Interviewer: How does the starting design, an 89-residue minibinder, sit on its target, a histidine kinase from Mycobacteriaceae?

Target sequence, possibly a single domain: MNTANGAVGADLIEGYLKSRQMRYFCGHHDNEFFFLVNAYHGRLHVHLQPCGSAVQITITAECYYPADHRSGVAALVQQWNDADSHAAATVFSSSDPRLVGVVAERRYRAGDGEFGPFVDQTVQSAIDLFGRLRATVASSDGTHLLDAG

Starting binder: SPEKLLRSFVFFEYKTFDPNVTEDEILDEIEMALTFAINWYKNFVGLIEDEKLKKLFKQRLKDGIKYIEEKFSSEKAKEVVKKLKKKLS

Computed backbone of the complex, before any changes:
């Protein structure tokens, strides 16, 4: 079992963060990392975590979507996943029954080329996804929840 | 699961390889990250049945705010702390 690749995964992440002079947040266990991206439609949270010999990338937005648009959001997400996209998306429930969220995920493995460009490509894909989702729906309730800062 | 997603949003420790970052920029970044985490907490906490886990997540958010109070003394830091405490309450 390649447990040393988990440590290599953390080294890949730190190398990426260093090469781009990133501002980021680091956890105390599991070598978890995240940083924020300012996109034209809002901020994204990019989470990076070593998983054995791989790196799991998870991207979410500040934007939530009205629950009465759930079928439209789900249809767009399915179309997105059916296209040759660089990140898979999932619709999930919120404890606020008026809202649903979307998460984008991708896993880096050996053979996927250079890690840095892989992350950049994944982030750009997520920017495109969340831009499409925001354009599809608008809500003053969602704006209230999004504008917490 | 909601629990795993919430773990990824809970504030940890700020770090940077940017040698030119200013304190105001650090405070802006921390405020954005904690605002993000508090919003997700509020939107997912009702889906979590484990009371110990709920308390853990809330305490980690409180620890993030306390980190600001301990590390920074500027007027901006005080304003950020006040805003975040209100959002978490």
């Amino acid at each position: 079992m390649n447990t040393a690749n988990g440590a290599v995964g953390a080294d890949l992440i730190e190398g990426y963060l260093k090469s781009r002079q990133m501002r980021y947040f680091c956890g105390h266990h599991d070598n978890e990392f995240f940083f924020l991206v300012n996109a034209y439609h809002g901020r994204l949270h990019v989470h990076l975590q070593p998983c054995g010999s791989a790196v799991q990338i998870t991207i979410t937005a500040e934007c939530y979507y009205p629950a009465d648009h759930r079928s439209g959001v789900a249809a767009l997400v399915q179309q997105w996943n059916d296209a040759d996209s660089h990140a898979a998306a999932t619709v999930f429930s919120s404890s606020d029954p008026r809202l649903v969220g979307v998460v984008a995920e991708r896993r880096y493995r050996a053979g996927d080329g250079e890690f840095g460009p892989f992350v950049d490509q994944t982030v750009q894909s997520a920017i495109d996804l969340f831009g499409r989702l925001r354009a599809t729906v608008a809500s003053s309730d969602g704006t209230h929840l999004l504008d917490a800062g | 699961s909601p629990e795993k997603l919430l773990r990824s949003f809970v504030f940890f420790e700020y770090k940077t390889f940017d040698p030119n970052v200013t304190e105001d920029e650090i405070l802006d970044e921390i405020e954005m990250a904690l605002t993000f985490a508090i919003n997700w907490y509020k939107n997912f906490v009702g889906l979590i049945e484990d009371e110990k886990l709920k308390k853990l997540f809330k305490q980690r958010l409180k620890d993030g705010i306390k980190y600001i109070e301990e590390k920074f003394s500027s007027e901006k830091a005080k304003e950020v702390v006040k805003k975040l405490k209100k959002k978490l309450s």

Designer: A binder strand pairs with the target strand at Tyr24 and Cys26. The binder's second helix runs from the target's Arg23 and Phe25 to its Ser94–Ser95 loop, while the first helix meets target His45 and His47. All structures and effects on binding here are computed predictions, not measurements.

Interviewer: What does glutamate in place of Tyr14 do to the binder?

Designer: Tyr14, on the strand, rests against target Arg23 and Phe25. The mutation brings a large predicted loss. The variant cannot be placed on the target with confidence, which suggests that the aromatic ring helps anchor the strand.

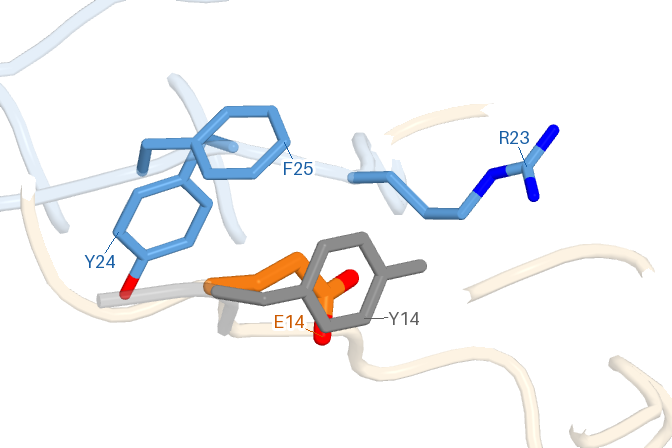
Glutamate in place of Tyr14, with the old side chain gray, the new one orange, and target Arg23, Tyr24 and Phe25 blue. Throughout, dashed lines are the polar contacts of just the one model drawn; the text follows the consensus of the predictions, so the two can differ.

Interviewer: And arginine in place of Glu25?

Designer: Glu25, on the second helix, forms a salt bridge with target Arg23. Predicted binding is essentially unchanged, so the start remains the running best. The arginine lies against Arg23 despite their like charges, but binder Glu29 takes up a salt bridge there, which may compensate.

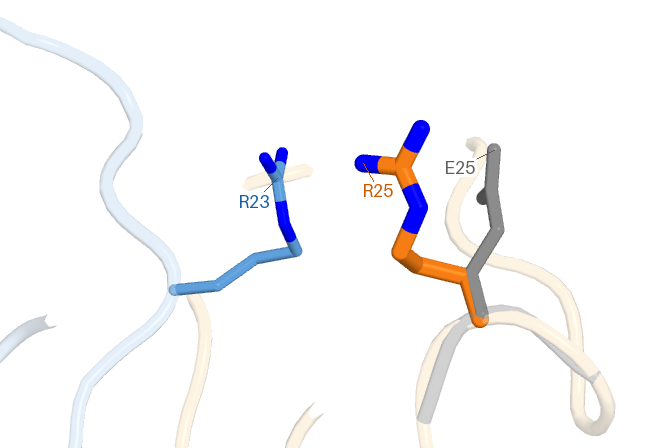
Arginine in place of Glu25, beside target Arg23.

Interviewer: What about isoleucine in place of Asp18?

Designer: This loop aspartate touches target Gln21 and pairs with the charge of Arg23. The mutation is predicted to be tolerated, but is not kept. Isoleucine still touches both residues, so that salt bridge appears dispensable.

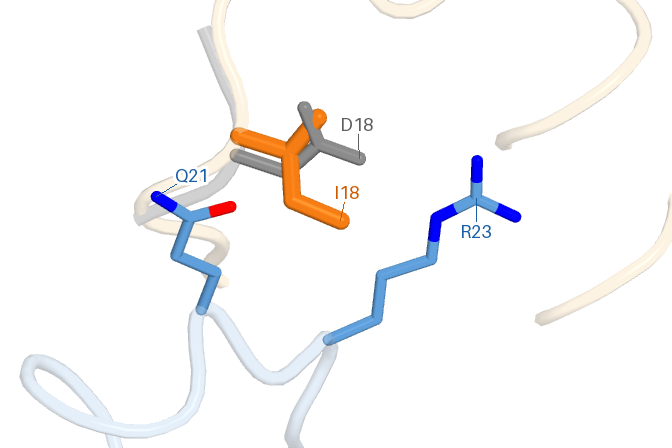
Isoleucine in place of Asp18, with target Gln21 and Arg23.

Interviewer: How does methionine in place of Phe36 fare?

Designer: Phe36, on the second helix, contacts target Leu36, Leu44, His45, Ala61 and Glu62. The variant outperforms the start in silico and becomes the running best. Methionine keeps only the Glu62 contact, while binder Arg60 reaches target His28. Perhaps a flexible chain fits here more easily than a rigid ring, though the contacts do not settle it.

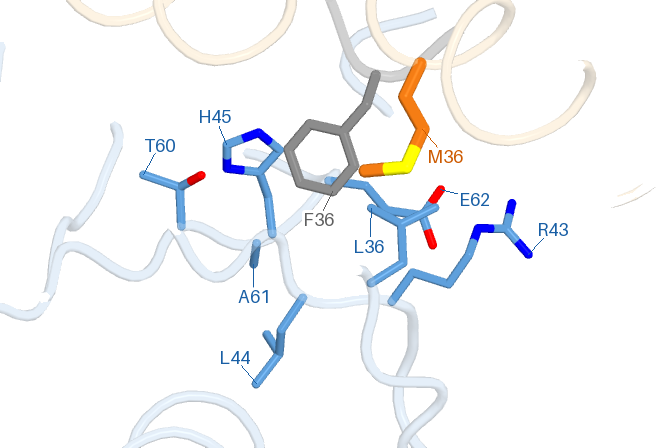
Methionine in place of Phe36, among target Leu36, His45, Ala61 and Glu62.

Interviewer: And glutamate in place of that Met36?

Designer: Met36 leans on target Glu62. Predicted affinity is much lower, so methionine stays. The mutation puts a negative charge beside Glu62, making repulsion the likely cause, and binder Arg60 loses its contact with target His28.

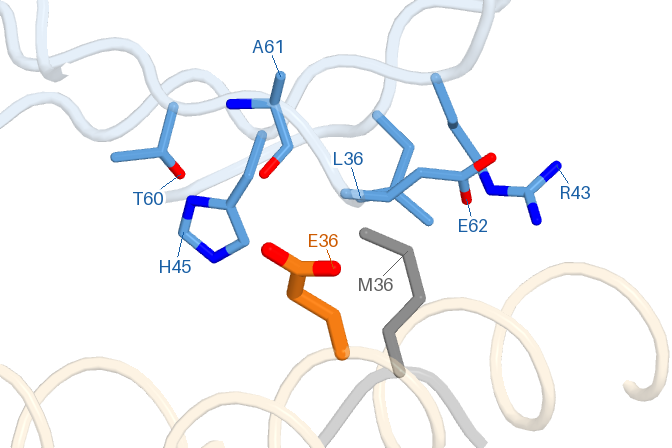
Glutamate in place of Met36, near target Arg43, His45 and Glu62.

Interviewer: What happens with lysine in place of Tyr14?

Designer: The tyrosine still lies over target Arg23 and Phe25. This variant underperforms by a wide margin in silico, and no reliable bound arrangement emerges. Since both charges fare badly here, the ring's packing is probably what matters.

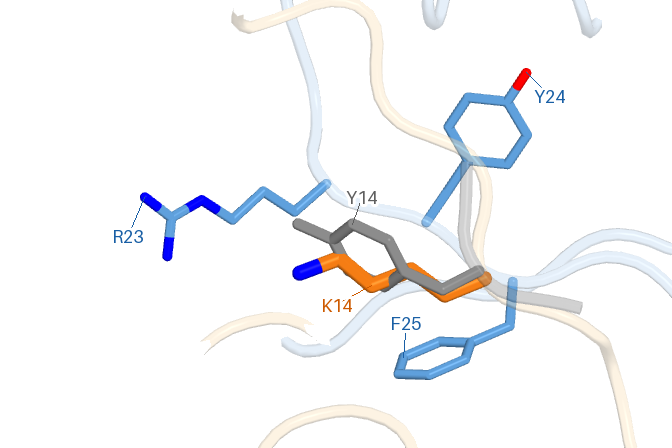
Lysine in place of Tyr14, with target Arg23, Tyr24 and Phe25.

Interviewer: What about methionine in place of Asn43?

Designer: In the running best, this second-helix residue touches target Ala148 and hydrogen-bonds to its backbone. Predicted binding is about the same, and asparagine is retained. Methionine instead meets target Tyr64 and Ser94, with backbone hydrogen bonds to Ser95. One set of contacts seems to substitute for the other.

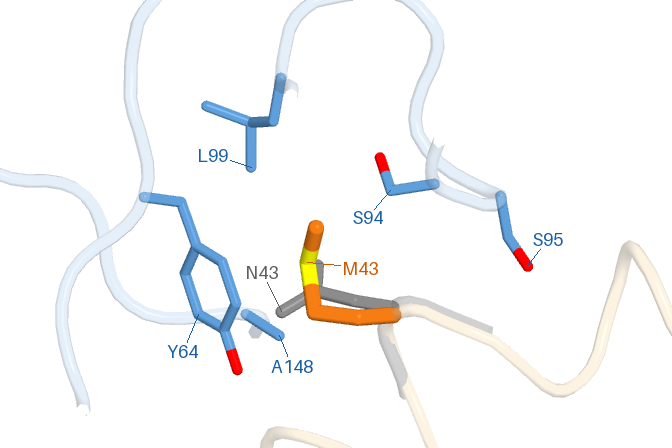
Methionine in place of Asn43, with the old binder overlaid on the new pose, near target Tyr64, Ser94, Ser95 and Ala148.

Interviewer: And valine in place of Glu29?

Designer: Glu29 reaches from the second helix to target Arg23. Predicted binding is sharply reduced. Valine contacts target Phe25 instead, and binder Phe17 loses its contact with target Gln21 and its backbone hydrogen bond to Met22. Removing an acidic group near Arg23 may unsettle this edge of the interface.

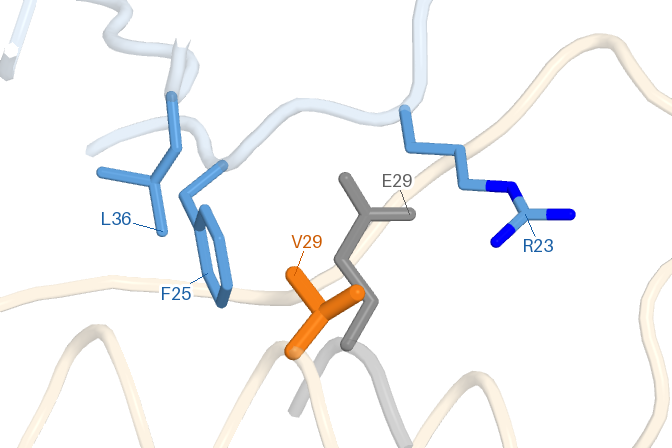
Valine in place of Glu29, with target Arg23, Phe25 and Leu36.

Interviewer: What does leucine in place of Phe44 do?

Designer: Phe44, late in the second helix, rests on target Tyr64 and Ser94. This step gives a large predicted gain, and leucine joins Met36 in the running best. It settles against target Phe92, and the backbones of binder Leu44, Val45 and Gly46 hydrogen-bond to target Ser95. The smaller side chain probably lets the helix sit closer to that loop.

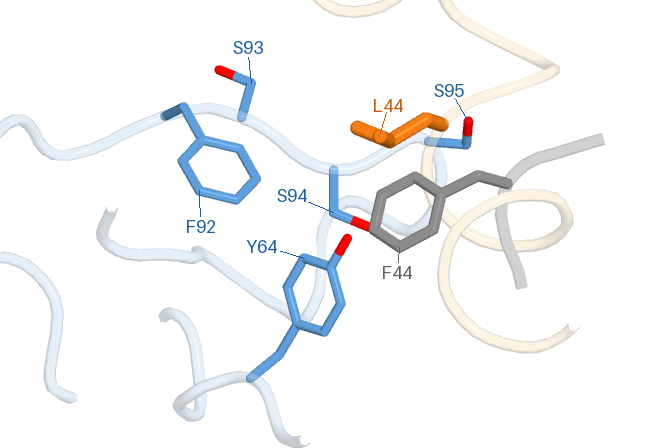
Leucine in place of Phe44, among target Tyr64, Phe92, Ser94 and Ser95.

Interviewer: And methionine in place of Leu44?

Designer: Leucine has that Phe92 contact and the backbone bond to Ser95 on the target. The mutation is predicted to be very damaging. Methionine still reaches Phe92, but binder positions 44 and 45 lose their bonds to Ser95, as does binder Phe12 to target Cys26. Hydrophobicity alone seems insufficient, and leucine's branched shape may matter.

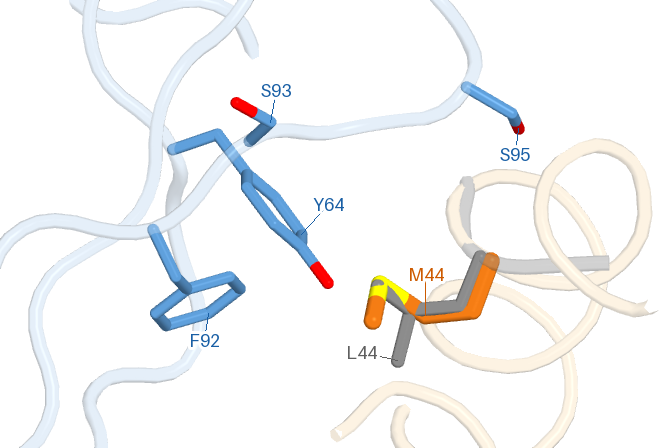
Methionine in place of Leu44, with target Tyr64, Phe92 and Ser95.

Interviewer: How about tryptophan in place of Met32?

Designer: Met32, on the second helix, lies along target Arg43. Predicted affinity is lower. Tryptophan adds contacts with target Leu36 and Glu62, including a hydrogen bond to the latter. However, binder Glu29 leaves target Arg23, and binder Leu44 and Val45 lose their bonds to target Ser95. The bulky ring may gain local contacts by displacing the rest of the helix.

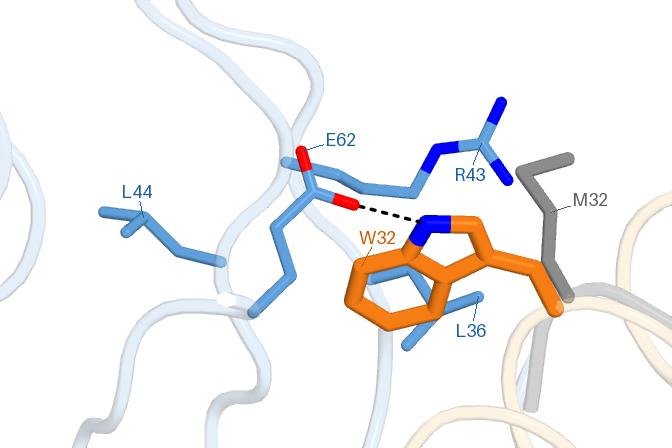
Tryptophan in place of Met32, beside target Leu36, Arg43 and Glu62.

Interviewer: What happens with alanine in place of Ser8?

Designer: Ser8, on the first helix, touches target His47, and its backbone hydrogen-bonds to His45. The predicted loss is large. Alanine preserves both interactions, so the local contacts do not explain it. Farther away, bonds from binder Phe12 to target Cys26 and from binder Val45 to target Ser95 disappear, possibly reflecting a shifted fit.

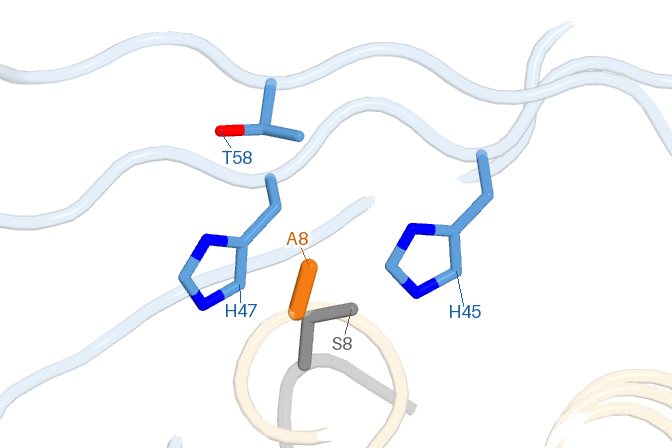
Alanine in place of Ser8, with target His45, His47 and Thr58.

Interviewer: And methionine in place of Phe11?

Designer: Phe11, in the loop before the strand, nestles against target Phe25 and Phe34. The variant underperforms in silico. Methionine only grazes target Cys26 and Gly27, and binder Phe12 loses its hold on Cys26. A ring against the target's aromatic pair likely steadies the start of the strand.

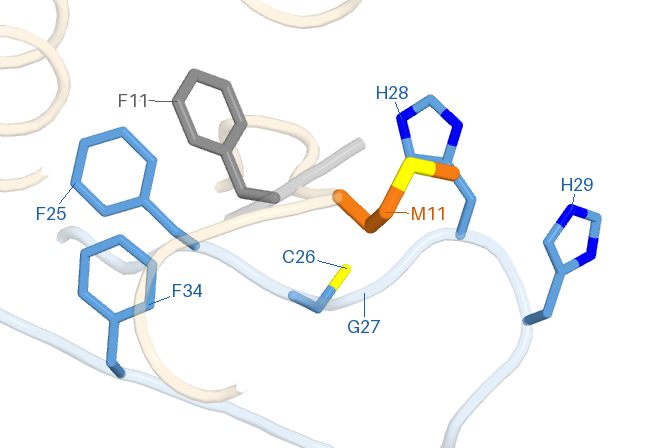
Methionine in place of Phe11, near target Phe25, Cys26, Gly27 and Phe34.

Interviewer: What about glutamine in place of Phe9?

Designer: Phe9 sits on the first helix against target His45. Predicted binding is reduced, although glutamine keeps that contact and adds a hydrogen bond to target Thr60. The new bond may not repay the cost of taking a polar group out of water.

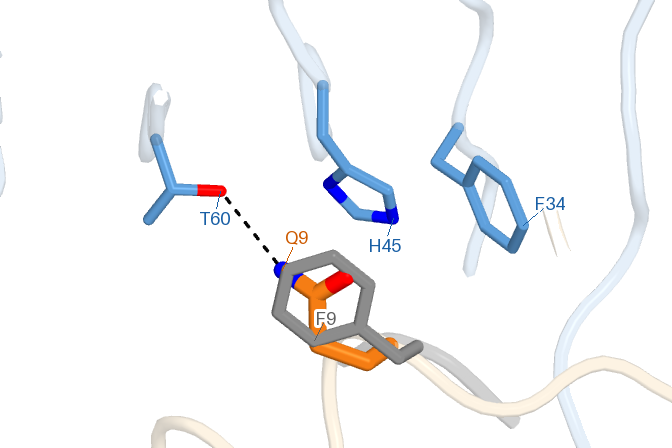
Glutamine in place of Phe9, with target Phe34, His45 and Thr60.

Interviewer: How does lysine in place of Phe12 fare?

Designer: Phe12, on the strand, touches target Cys26 and Gly27 and pairs with the Cys26 backbone. The mutation is predicted to be advantageous and enters the running best. Lysine preserves the pairing and lies against target His28, which also gains a hydrogen bond from the backbone of binder Phe11. A flexible, polar side chain may suit this target loop better.

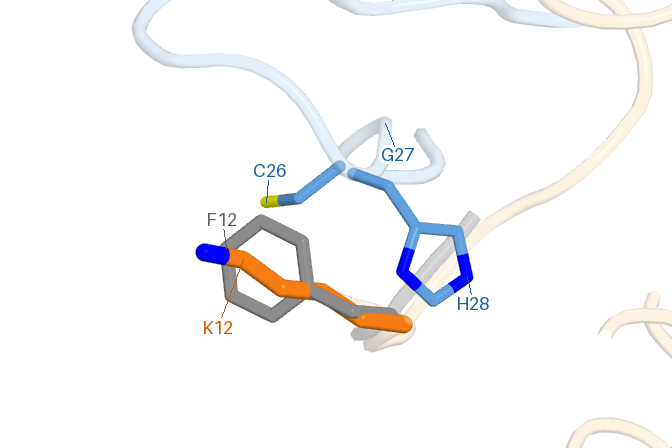
Lysine in place of Phe12, beside target Cys26, Gly27 and His28.

Interviewer: And aspartate in place of Glu29?

Designer: Glu29 now contacts target Arg23 and Phe25. Predicted affinity holds about level, so glutamate stays. Aspartate merely brushes those residues and target Leu36. Set beside the valine result, this suggests that acidic or polar character matters more here than close packing.

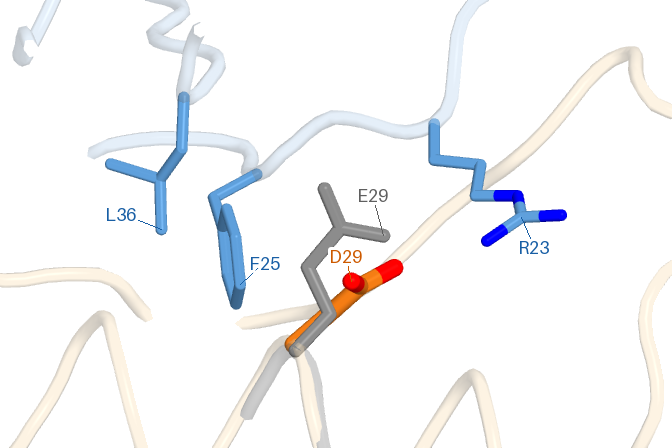
Aspartate in place of Glu29, with target Arg23, Phe25 and Leu36.

Interviewer: What does glutamine in place of Asp18 do?

Designer: Asp18 rests against target Arg23 in a salt bridge. The step is neutral in silico and is not carried forward. Glutamine hydrogen-bonds to target Arg23 and the Gln21 backbone, while binder Glu29 forms a salt bridge with Arg23, plausibly offsetting the lost charge.

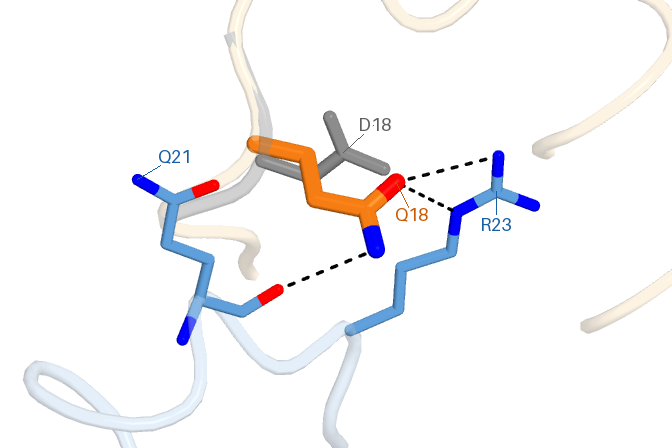
Glutamine in place of Asp18, with target Gln21 and Arg23.

Interviewer: Which design ranks highest overall?

Designer: The one with methionine in place of Phe36, leucine in place of Phe44 and lysine in place of Phe12. Its predicted binding is greatly improved over the start, and its interface is modelled with confidence.

Its sequence: SPEKLLRSFVFKEYKTFDPNVTEDEILDEIEMALTMAINWYKNLVGLIEDEKLKKLFKQRLKDGIKYIEEKFSSEKAKEVVKKLKKKLS

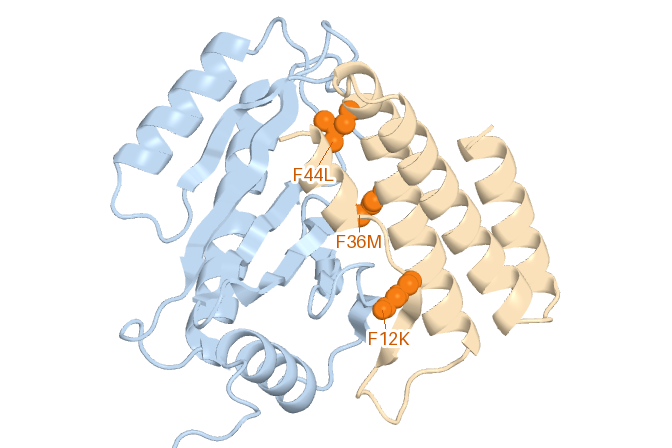
The whole final complex, with the target pale blue, the binder pale orange, and side chains that differ from the start as orange spheres.

Interviewer: So what does this target want from a binder?

Designer: The predictions favor a strand paired with target Tyr24 and Cys26, supported by aromatic rings at binder positions 11 and 14 around target Phe25, with lysine at 12 beside target His28. On the first helix they favor Ser8 and Phe9 near target His45. On the second, they prefer methionine at 32 and 36 to the larger rings tried, an acidic residue at 29, and leucine at 44 against target Phe92, with nearby backbone bonded to target Ser95. Binder positions 18, 25 and 43 look more permissive, at least singly.

The predictions disfavor a charged residue at binder position 14, an acid at 36 facing target Glu62, valine at 29 and methionine at 11 or 44. Extra local contacts are no assurance of a predicted gain, especially when backbone hydrogen bonds are lost elsewhere.